Side-chain replacements in a minibinder against an Aha1-like domain

The target is the Activator of Hsp90 ATPase homologue 1/2-like C-terminal domain-containing protein from Actinomycetes, or possibly one domain of it: MPLDPIVCETVVPVTPTQAFVGFTAQMGEWWDPMLSPDPATYSSIEIDPQGDVATVHEGGERYVWGRVTTWEPLGHYGQEFWLGHEQAQPTQLDVTFTDAGPGTTVRLEHGGWADGSEEVRARYTHWDAMLARFAAHVS

The starting design is a helical minibinder of 74 residues: DETLEALEREIARLLEELRGSEPHMLKLDFDAYMDMLRDYFKLRERKGYEVDEGRLRRLEQLGERVKKEAEERQ

In silico complex, binder last:
């Protein structure tokens, strides 16, 4: 049976489009450097809306760990994801931004787990904390 | 085109958000307006519509002026 996505949610005090931009264009500002390929040299994250997602490190070195699959500024960001596991078997990260009246519900789903990926999936225990960093960033 | 119309409305709304932006939100509100504006014009090009680079430039300049006015109210 396919493994369920990891699901995390938060509510932020901005509109869906503001949240989208804060999550994507400003990702490098709130991302935890310890969750990068080389924390000591971490500088930022670059996202090409039609291409790669990469951490950028001192000296301009880039480590590509994702590829954009959905770029819908009104409510949906999606990417293939392989930070912390094999690129040949990418997982999928999907983030939706939904109007919640007094703010926006930001729902993060990390799915695409192949059968037998229980141990790899179990490594991803930090999405709640990462989403909290994002929420603090746009609040 | 429904998507283009939705983006047009959102760009107008983002400009008003920028106009009333508080200091701590100013960078996000400006980036949201500018990014959405550029995404809109890129989408028009991909769909085969005319790309009026002069209009894009004027709307970018408008965003800059509104940002400056919001900073000055601080």
């Amino acid at each position: 049976m396919p493994l369920d996505p990891i699901v995390c949610e938060t509510v932020v005090p901005v509109t869906p489009t503001q949240a989208f931009v804060g999550f994507t264009a400003q990702m490098g500002e709130w991302w935890d450097p310890m969750l990068s390929p080389d924390p000591a040299t971490y500088s930022s994250i670059e996202i090409d809306p039609q291409g790669d997602v990469a951490t950028v490190h001192e000296g301009g070195e880039r480590y590509v760990w994702g590829r954009v699959t959905t770029w819908e500024p009104l409510g949906h960001y999606g990417q293939e994801f392989w930070l912390g596991h094999e690129q040949a078997q990418p997982t999928q990260l999907d983030v939706t931004f939904t109007d919640a009246g007094p703010g926006t519900t930001v729902r993060l789903e990390h799915g695409g787990w192949a059968d037998g990926s229980e141990e790899v999936r179990a490594r991803y225990t930090h999405w709640d904390a990462m989403l909290a960093r994002f929420a603090a960033h746009v609040s | 085109d429904e998507t283009l119309e939705a983006l047009e409305r959102e760009i107008a709304r983002l400009l008003e958000e920028l106009r009333g932006s508080e200091p701590h939100m100013l960078k996000l509100d400006f980036d949201a307006y500018m990014d959405m504006l550029r995404d809109y014009f890129k989408l028009r090009e991909r769909k085969g519509y005319e790309v009026d680079e002069g209009r894009l430039r004027r709307l970018e300049q408008l965003g800059e002026r509104v940002k400056k006015e919001a900073e000055e109210r601080q």

The site combines a target helix, carrying Thr17, Gln18, Val21, Gln26 and Glu29, with a neighbouring strand and loop that present Trp71, Pro73 and Leu74. The binder's first helix lies against target Thr15, Thr17 and Leu74, while its second runs along the target helix and reaches Trp71 and Pro73. All structures and binding outcomes here are computed by a prediction model rather than measured. Each candidate is made from the running best, initially the starting design, and compared with it.

The first candidate, A6E/L14K, is predicted to be highly detrimental. In the starting binder, Ala6 only grazes target Leu74, and Leu14 rests against target Thr17. The variant has no reliable pose, so its contacts cannot be read. A charge in place of the packed leucine may be costly, but the two replacements cannot be judged separately.

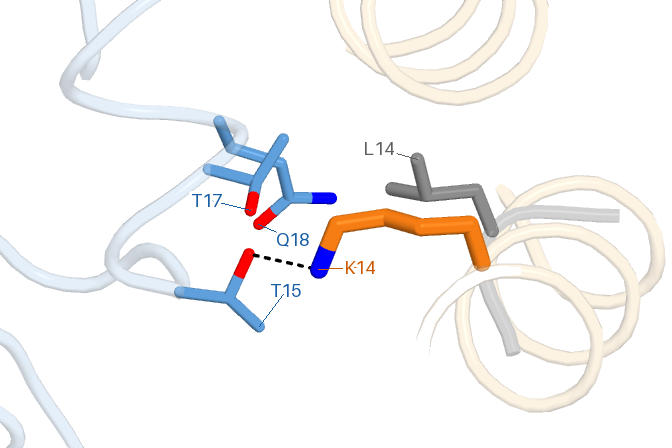
L14K is shown with the old side chain in gray, the new one in orange, and target Thr15, Thr17 and Gln18 in blue. Here and below, any dashes link polar atoms that lie close in one sampled model; some don't hold up in repeat predictions, and the text doesn't count them.

The E10S/E17T variant is modelled as a far weaker binder than the running best. Binder Glu10 hydrogen-bonds to target Thr17 and packs against both Thr17 and Leu74, whereas binder Glu17 just brushes target Gln18. Serine is probably too short to do the work of Glu10, although this double variant cannot be placed on the target with confidence.

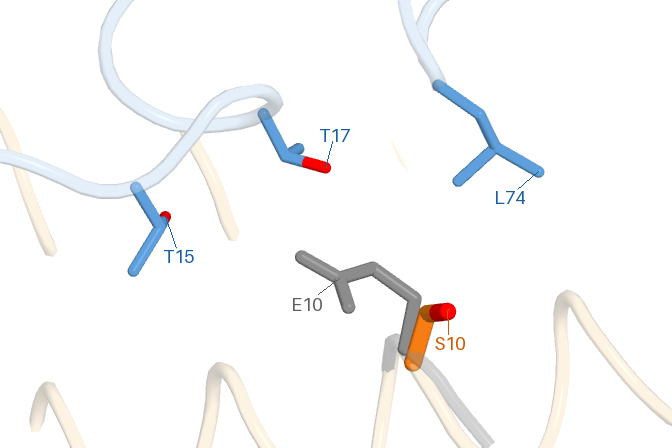
E10S is laid onto the earlier design's pose, beside target Thr15, Thr17 and Leu74.

For L7M, predicted affinity is greatly improved. Both leucine and methionine at this first-helix position pack against target Leu74, but binder Met36 now reaches Leu74 as well. The flexible, unbranched methionine may let both helices fit more closely around that nonpolar side chain. This candidate becomes the running best.

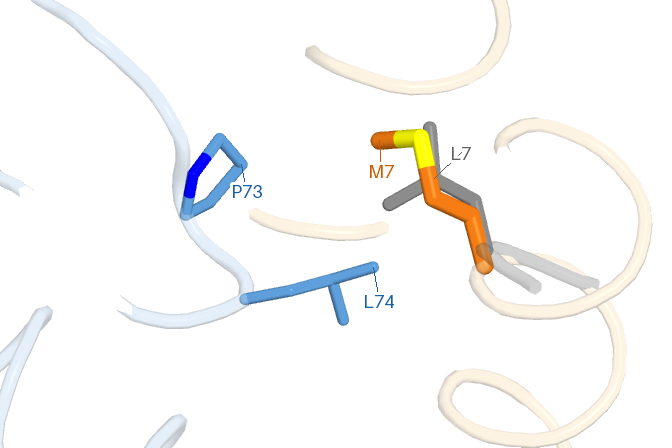
L7M is shown with target Pro73 and Leu74.

With D35V present, the binder's hold on the target is expected to tighten. Asp35, in the binder's second helix, hardly meets target Val21 and Ala25, while valine packs against Val21 and Pro73. Binder Leu28 gains contact with target Gln26, and binder Asp39 loses its hydrogen bond to target Trp71. A small hydrophobic group plausibly suits this nonpolar patch better than a carboxylate, which is costly to strip of water. D35V is carried forward with L7M.

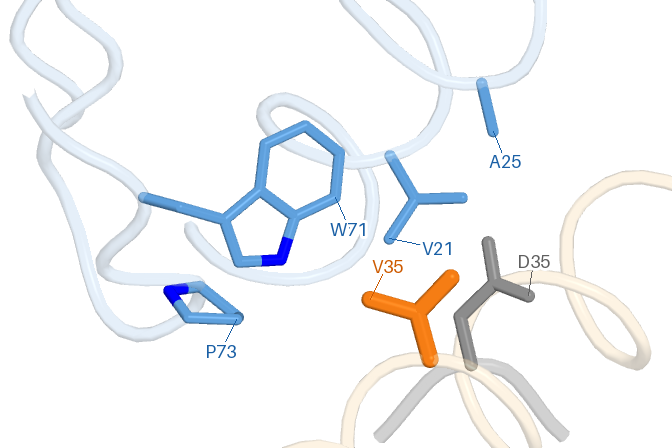
D35V is shown with target Val21, Ala25, Trp71 and Pro73.

The computed verdict on E10Q is strongly detrimental. Glutamine keeps the hydrogen bond to target Thr17 and the packing against Thr17 and Leu74, though binder Arg13 loses its hydrogen bond to target Thr15. These contacts do not readily explain so large an effect. Since the two side chains are similar in size, the negative charge may matter.

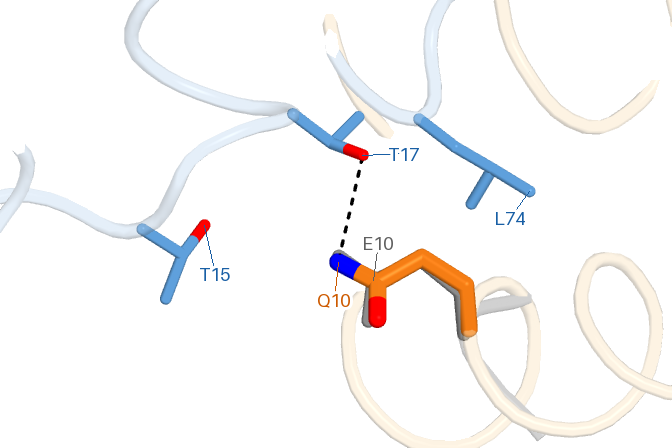
E10Q is shown with target Thr15, Thr17 and Leu74.

The D39S/K42S variant is predicted to bind far more strongly than the running best. Binder Ser39 keeps the aspartate's contact with target Pro73 and restores the hydrogen bond to Trp71. Binder Ser42 hydrogen-bonds to target Gln50, where lysine had no lasting partner. Some packing is lost, between binder Arg13, Leu28 and Val35 and target Thr15, Gln26 and Pro73, respectively. Small hydroxyl groups seem to fit this edge of the site, but the credit belongs to the pair, and both join the running best.

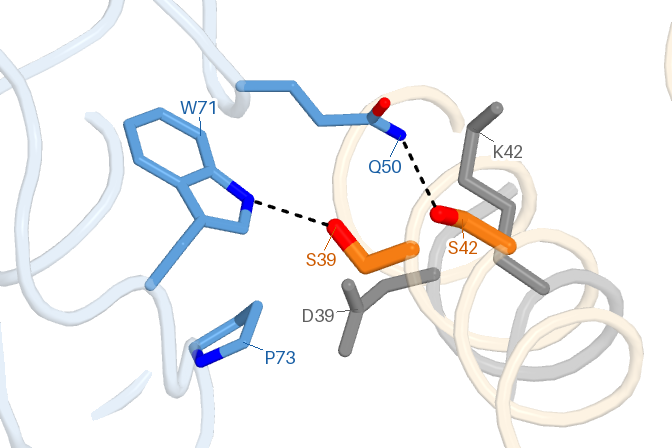
D39S/K42S is shown with target Gln50, Trp71 and Pro73.

Predicted affinity for E53A/R55L is essentially unaltered. Both positions lie in the binder's third helix and make no steady contact with the target before or after replacement. The pair is not kept.

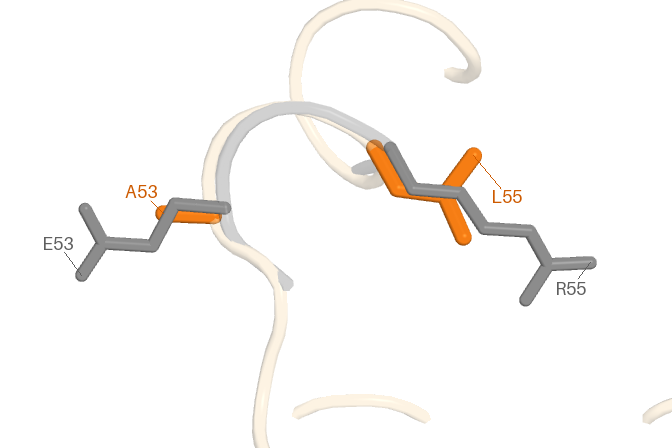
E53A/R55L is shown, with no target residue near enough to draw.

Given L28H/D31Y, the binder's hold is expected to loosen sharply. In the running best, Leu28 packs against target Gln18 and Val21, and Asp31 hydrogen-bonds to target Gln26. The variant adopts a different pose, with His28 against target Glu29 and Ser44, and Tyr31 against target Glu46 and hydrogen-bonded to the backbone of Ile47. One or both rings may fit the original arrangement poorly.

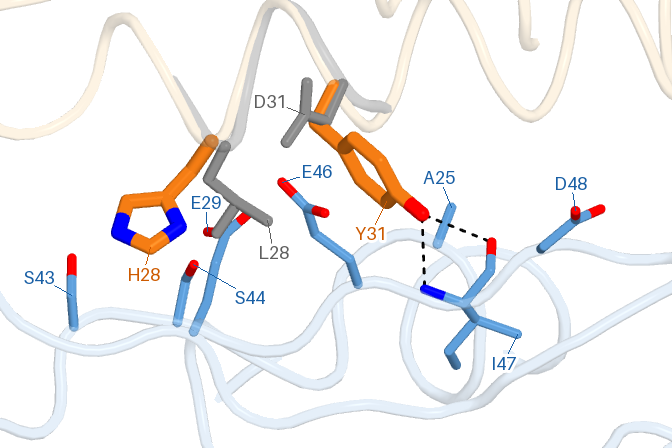
L28H/D31Y is shown with the old binder laid onto the new pose, near target Glu29, Ser44, Glu46 and Ile47.

L28V alone is computed to be detrimental. Valine still meets target Gln18 but exchanges Val21 for Gln26. Binder Glu10 also stops packing against target Thr17, and binder Arg13 loses its bond to target Thr15. The shorter side chain apparently cannot reach Val21 as leucine does.

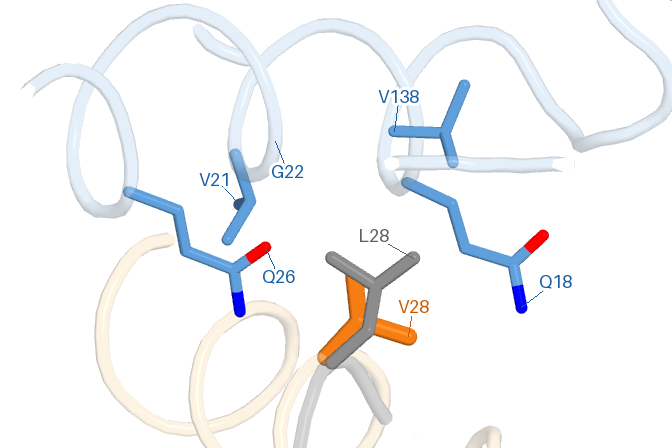
L28V is shown with target Gln18, Val21, Gly22, Gln26 and Val138.

The L28Q/V35W variant is modelled as a much weaker binder than the running best. The pose changes, leaving binder Gln28 in only glancing contact with target Gln18. Binder Val35 lies against target Val21 and Trp71, but tryptophan lies against Ala25 and Gln26 instead. Polarity at position 28, bulk at position 35, or both could be responsible.

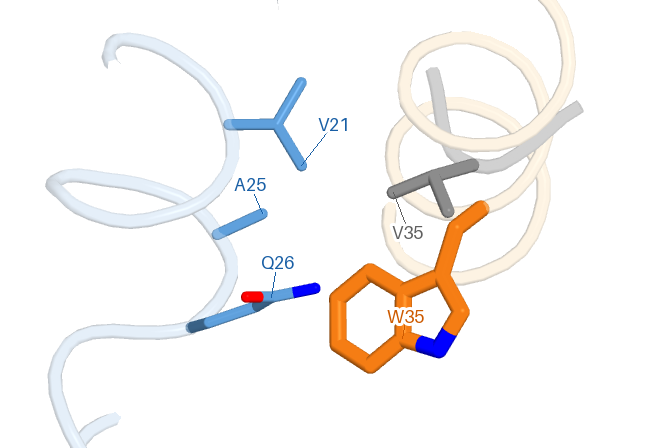
V35W is shown with the old binder laid onto the new pose, near target Val21, Ala25 and Gln26.

For M36L/L56F, computed affinity is about the same. Binder Leu36 retains methionine's contacts with target Thr17 and Pro73 but not Leu74, and position 56 stays off the interface. Binder Ala32 gains contact with target Gln18, while target Thr17 loses its hydrogen bond from Glu10 and its packing with Leu14. Another hydrophobic residue thus seems tolerable at position 36, but the running best stands.

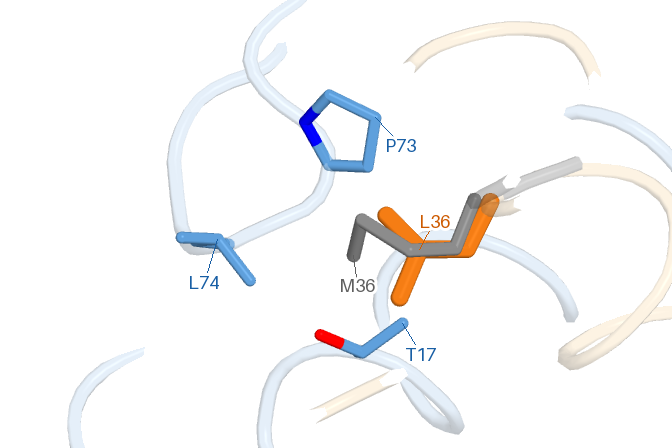
M36L is shown with target Thr17, Pro73 and Leu74.

With L28V/V35E in place, the predicted hold loosens greatly. Binder Val28 keeps target Gln18 and loses Val21. Binder Glu35 preserves the packing against target Val21 and Trp71 and adds a hydrogen bond to Trp71. Elsewhere, binder Arg13 gains packing against target Thr15, and Ser42 loses its bond to target Gln50. Because L28V alone costs less, glutamate probably adds to the damage, perhaps by returning a charge to the nonpolar patch.

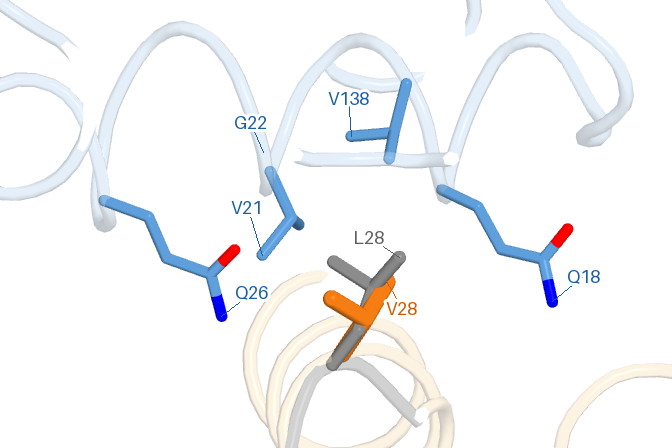
The L28V replacement of this pair is shown with target Gln18, Val21, Gly22, Gln26 and Val138.

A6R/A12E is predicted to be inconsequential. Binder Arg6 packs against target Leu74, which alanine scarcely reaches, and position 12 has no steady partner in either form. An added contact need not bring a gain, and neither replacement is kept.

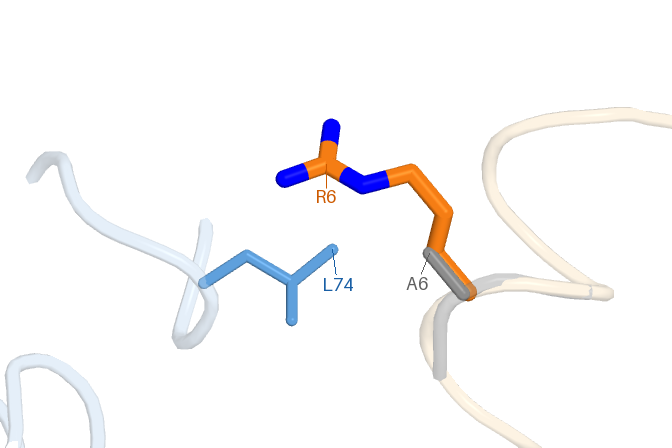
A6R is shown with target Leu74.

The L28F variant is expected to bind far more weakly than the running best. Like valine in the single replacement, phenylalanine touches target Gln18 and Gln26 and loses Val21. Since a smaller and a larger nonpolar residue both fall short, this position appears to depend on leucine's shape, and hydrophobicity alone is not enough.

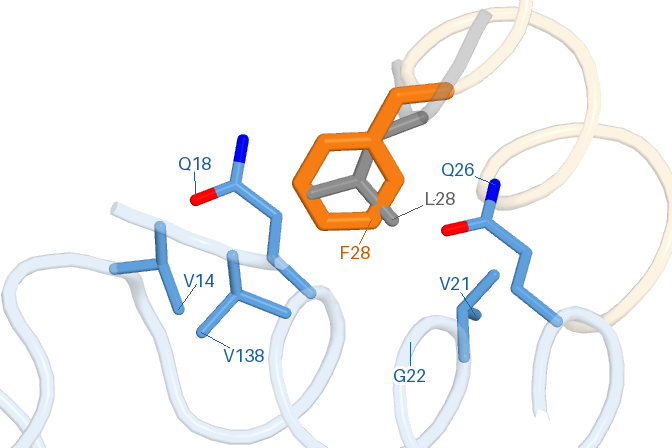
L28F is shown with target Val14, Gln18, Val21, Gly22, Gln26 and Val138.

Modelled affinity for L56F alone is practically unchanged. Neither side chain at this third-helix position engages the target, which also suggests that L56F masks no large effect of M36L in the earlier pair.

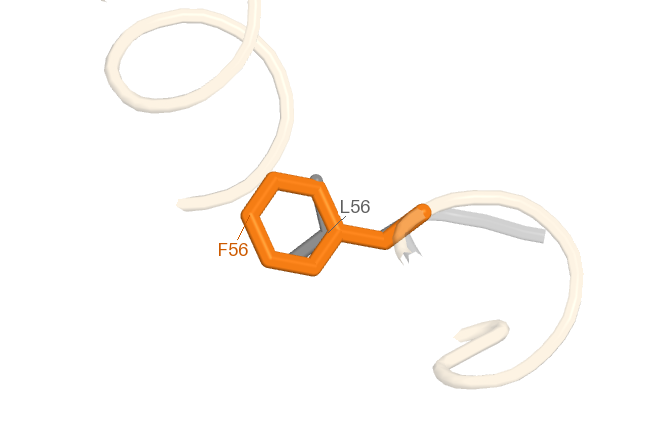
L56F is shown, with no target residue within drawing distance.

With R13L present, the binder is predicted to hold about as well as before. Arginine's hydrogen bond to target Thr15 disappears, and leucine forms no steady contact in its place. That bond therefore seems dispensable, and its loss is unlikely to explain the result for E10Q.

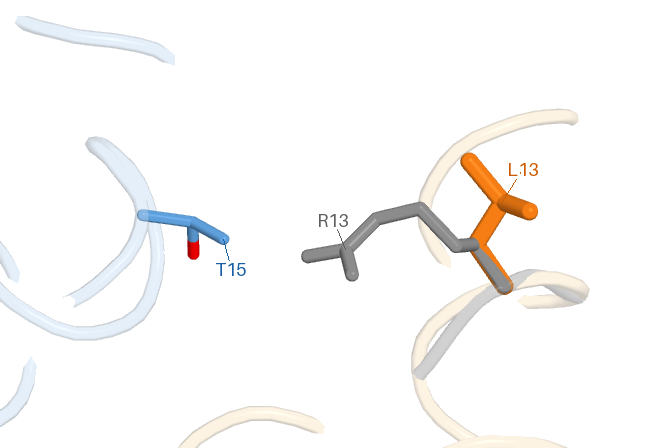
R13L is shown with target Thr15.

The computed effect of K27Q is negligible. Binder Lys27 forms a salt bridge with target Glu29, whereas glutamine merely skims target Gln26. Salt bridges often contribute little when water competes for both partners, which may be the case here.

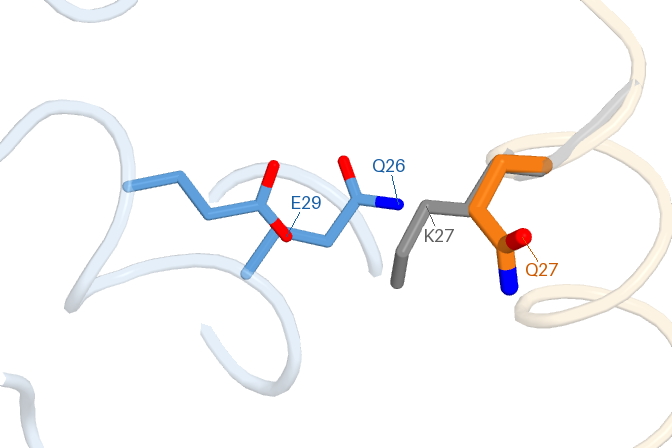
K27Q is shown with target Gln26 and Glu29.

The K27H variant is about level with the running best in predicted binding. In place of the salt bridge, histidine hydrogen-bonds to target Gln26 and Glu29, packs against Glu29 and adds a backbone hydrogen bond to Gln26. However, binder Asp31 now lies close to target Glu29, and repulsion between these like charges may offset the new bonds. Lys27 is retained.

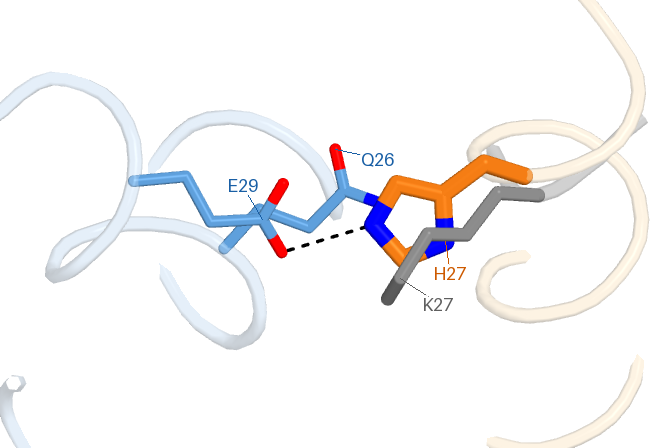
K27H is shown with target Gln26 and Glu29.

The best design overall carries L7M/D35V/D39S/K42S, has a confidently modelled interface, and is predicted to bind far better than the starting design: DETLEAMEREIARLLEELRGSEPHMLKLDFDAYMVMLRSYFSLRERKGYEVDEGRLRRLEQLGERVKKEAEERQ

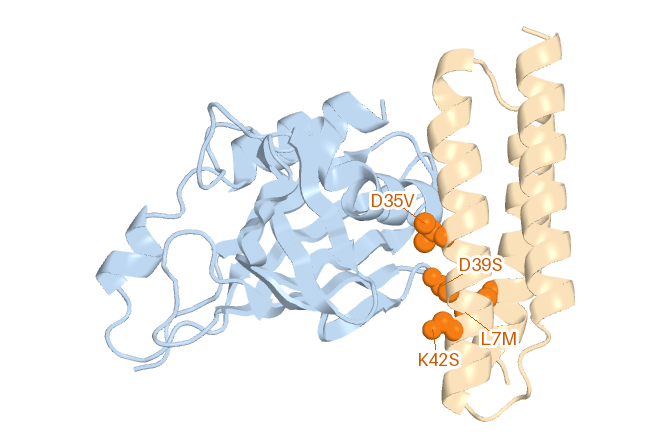
The final complex is shown with the target in pale blue, the binder in pale orange, and the side chains that differ from the start as orange spheres.

Against this target, the predictions favor a closely fitted nonpolar centre. Binder Met7 and Met36 share target Leu74, while binder Leu28, Ala32 and Val35 gather around target Val21. Methionine is preferred to leucine at position 7, leucine to every alternative tried at 28, and a small hydrophobic residue at 35, whereas 36 appears to accept leucine too.

Around that centre, they favor glutamate at binder position 10, beside target Thr17 and Leu74, and serines at 39 and 42, tested only together, bonding to target Trp71 and Gln50. The best design also keeps Leu14 against target Thr17, Glu17 and Asp29 bonded to target Gln18, and Asp31 bonded to target Gln26, although none of these is tested alone. The predictions argue against removing the charge at 10, resizing Leu28 or placing an acid at 35, and less directly against lysine at 14 and large rings at 31 or 35. The replacements tried at 13, at 27 and in the third helix make little predicted difference.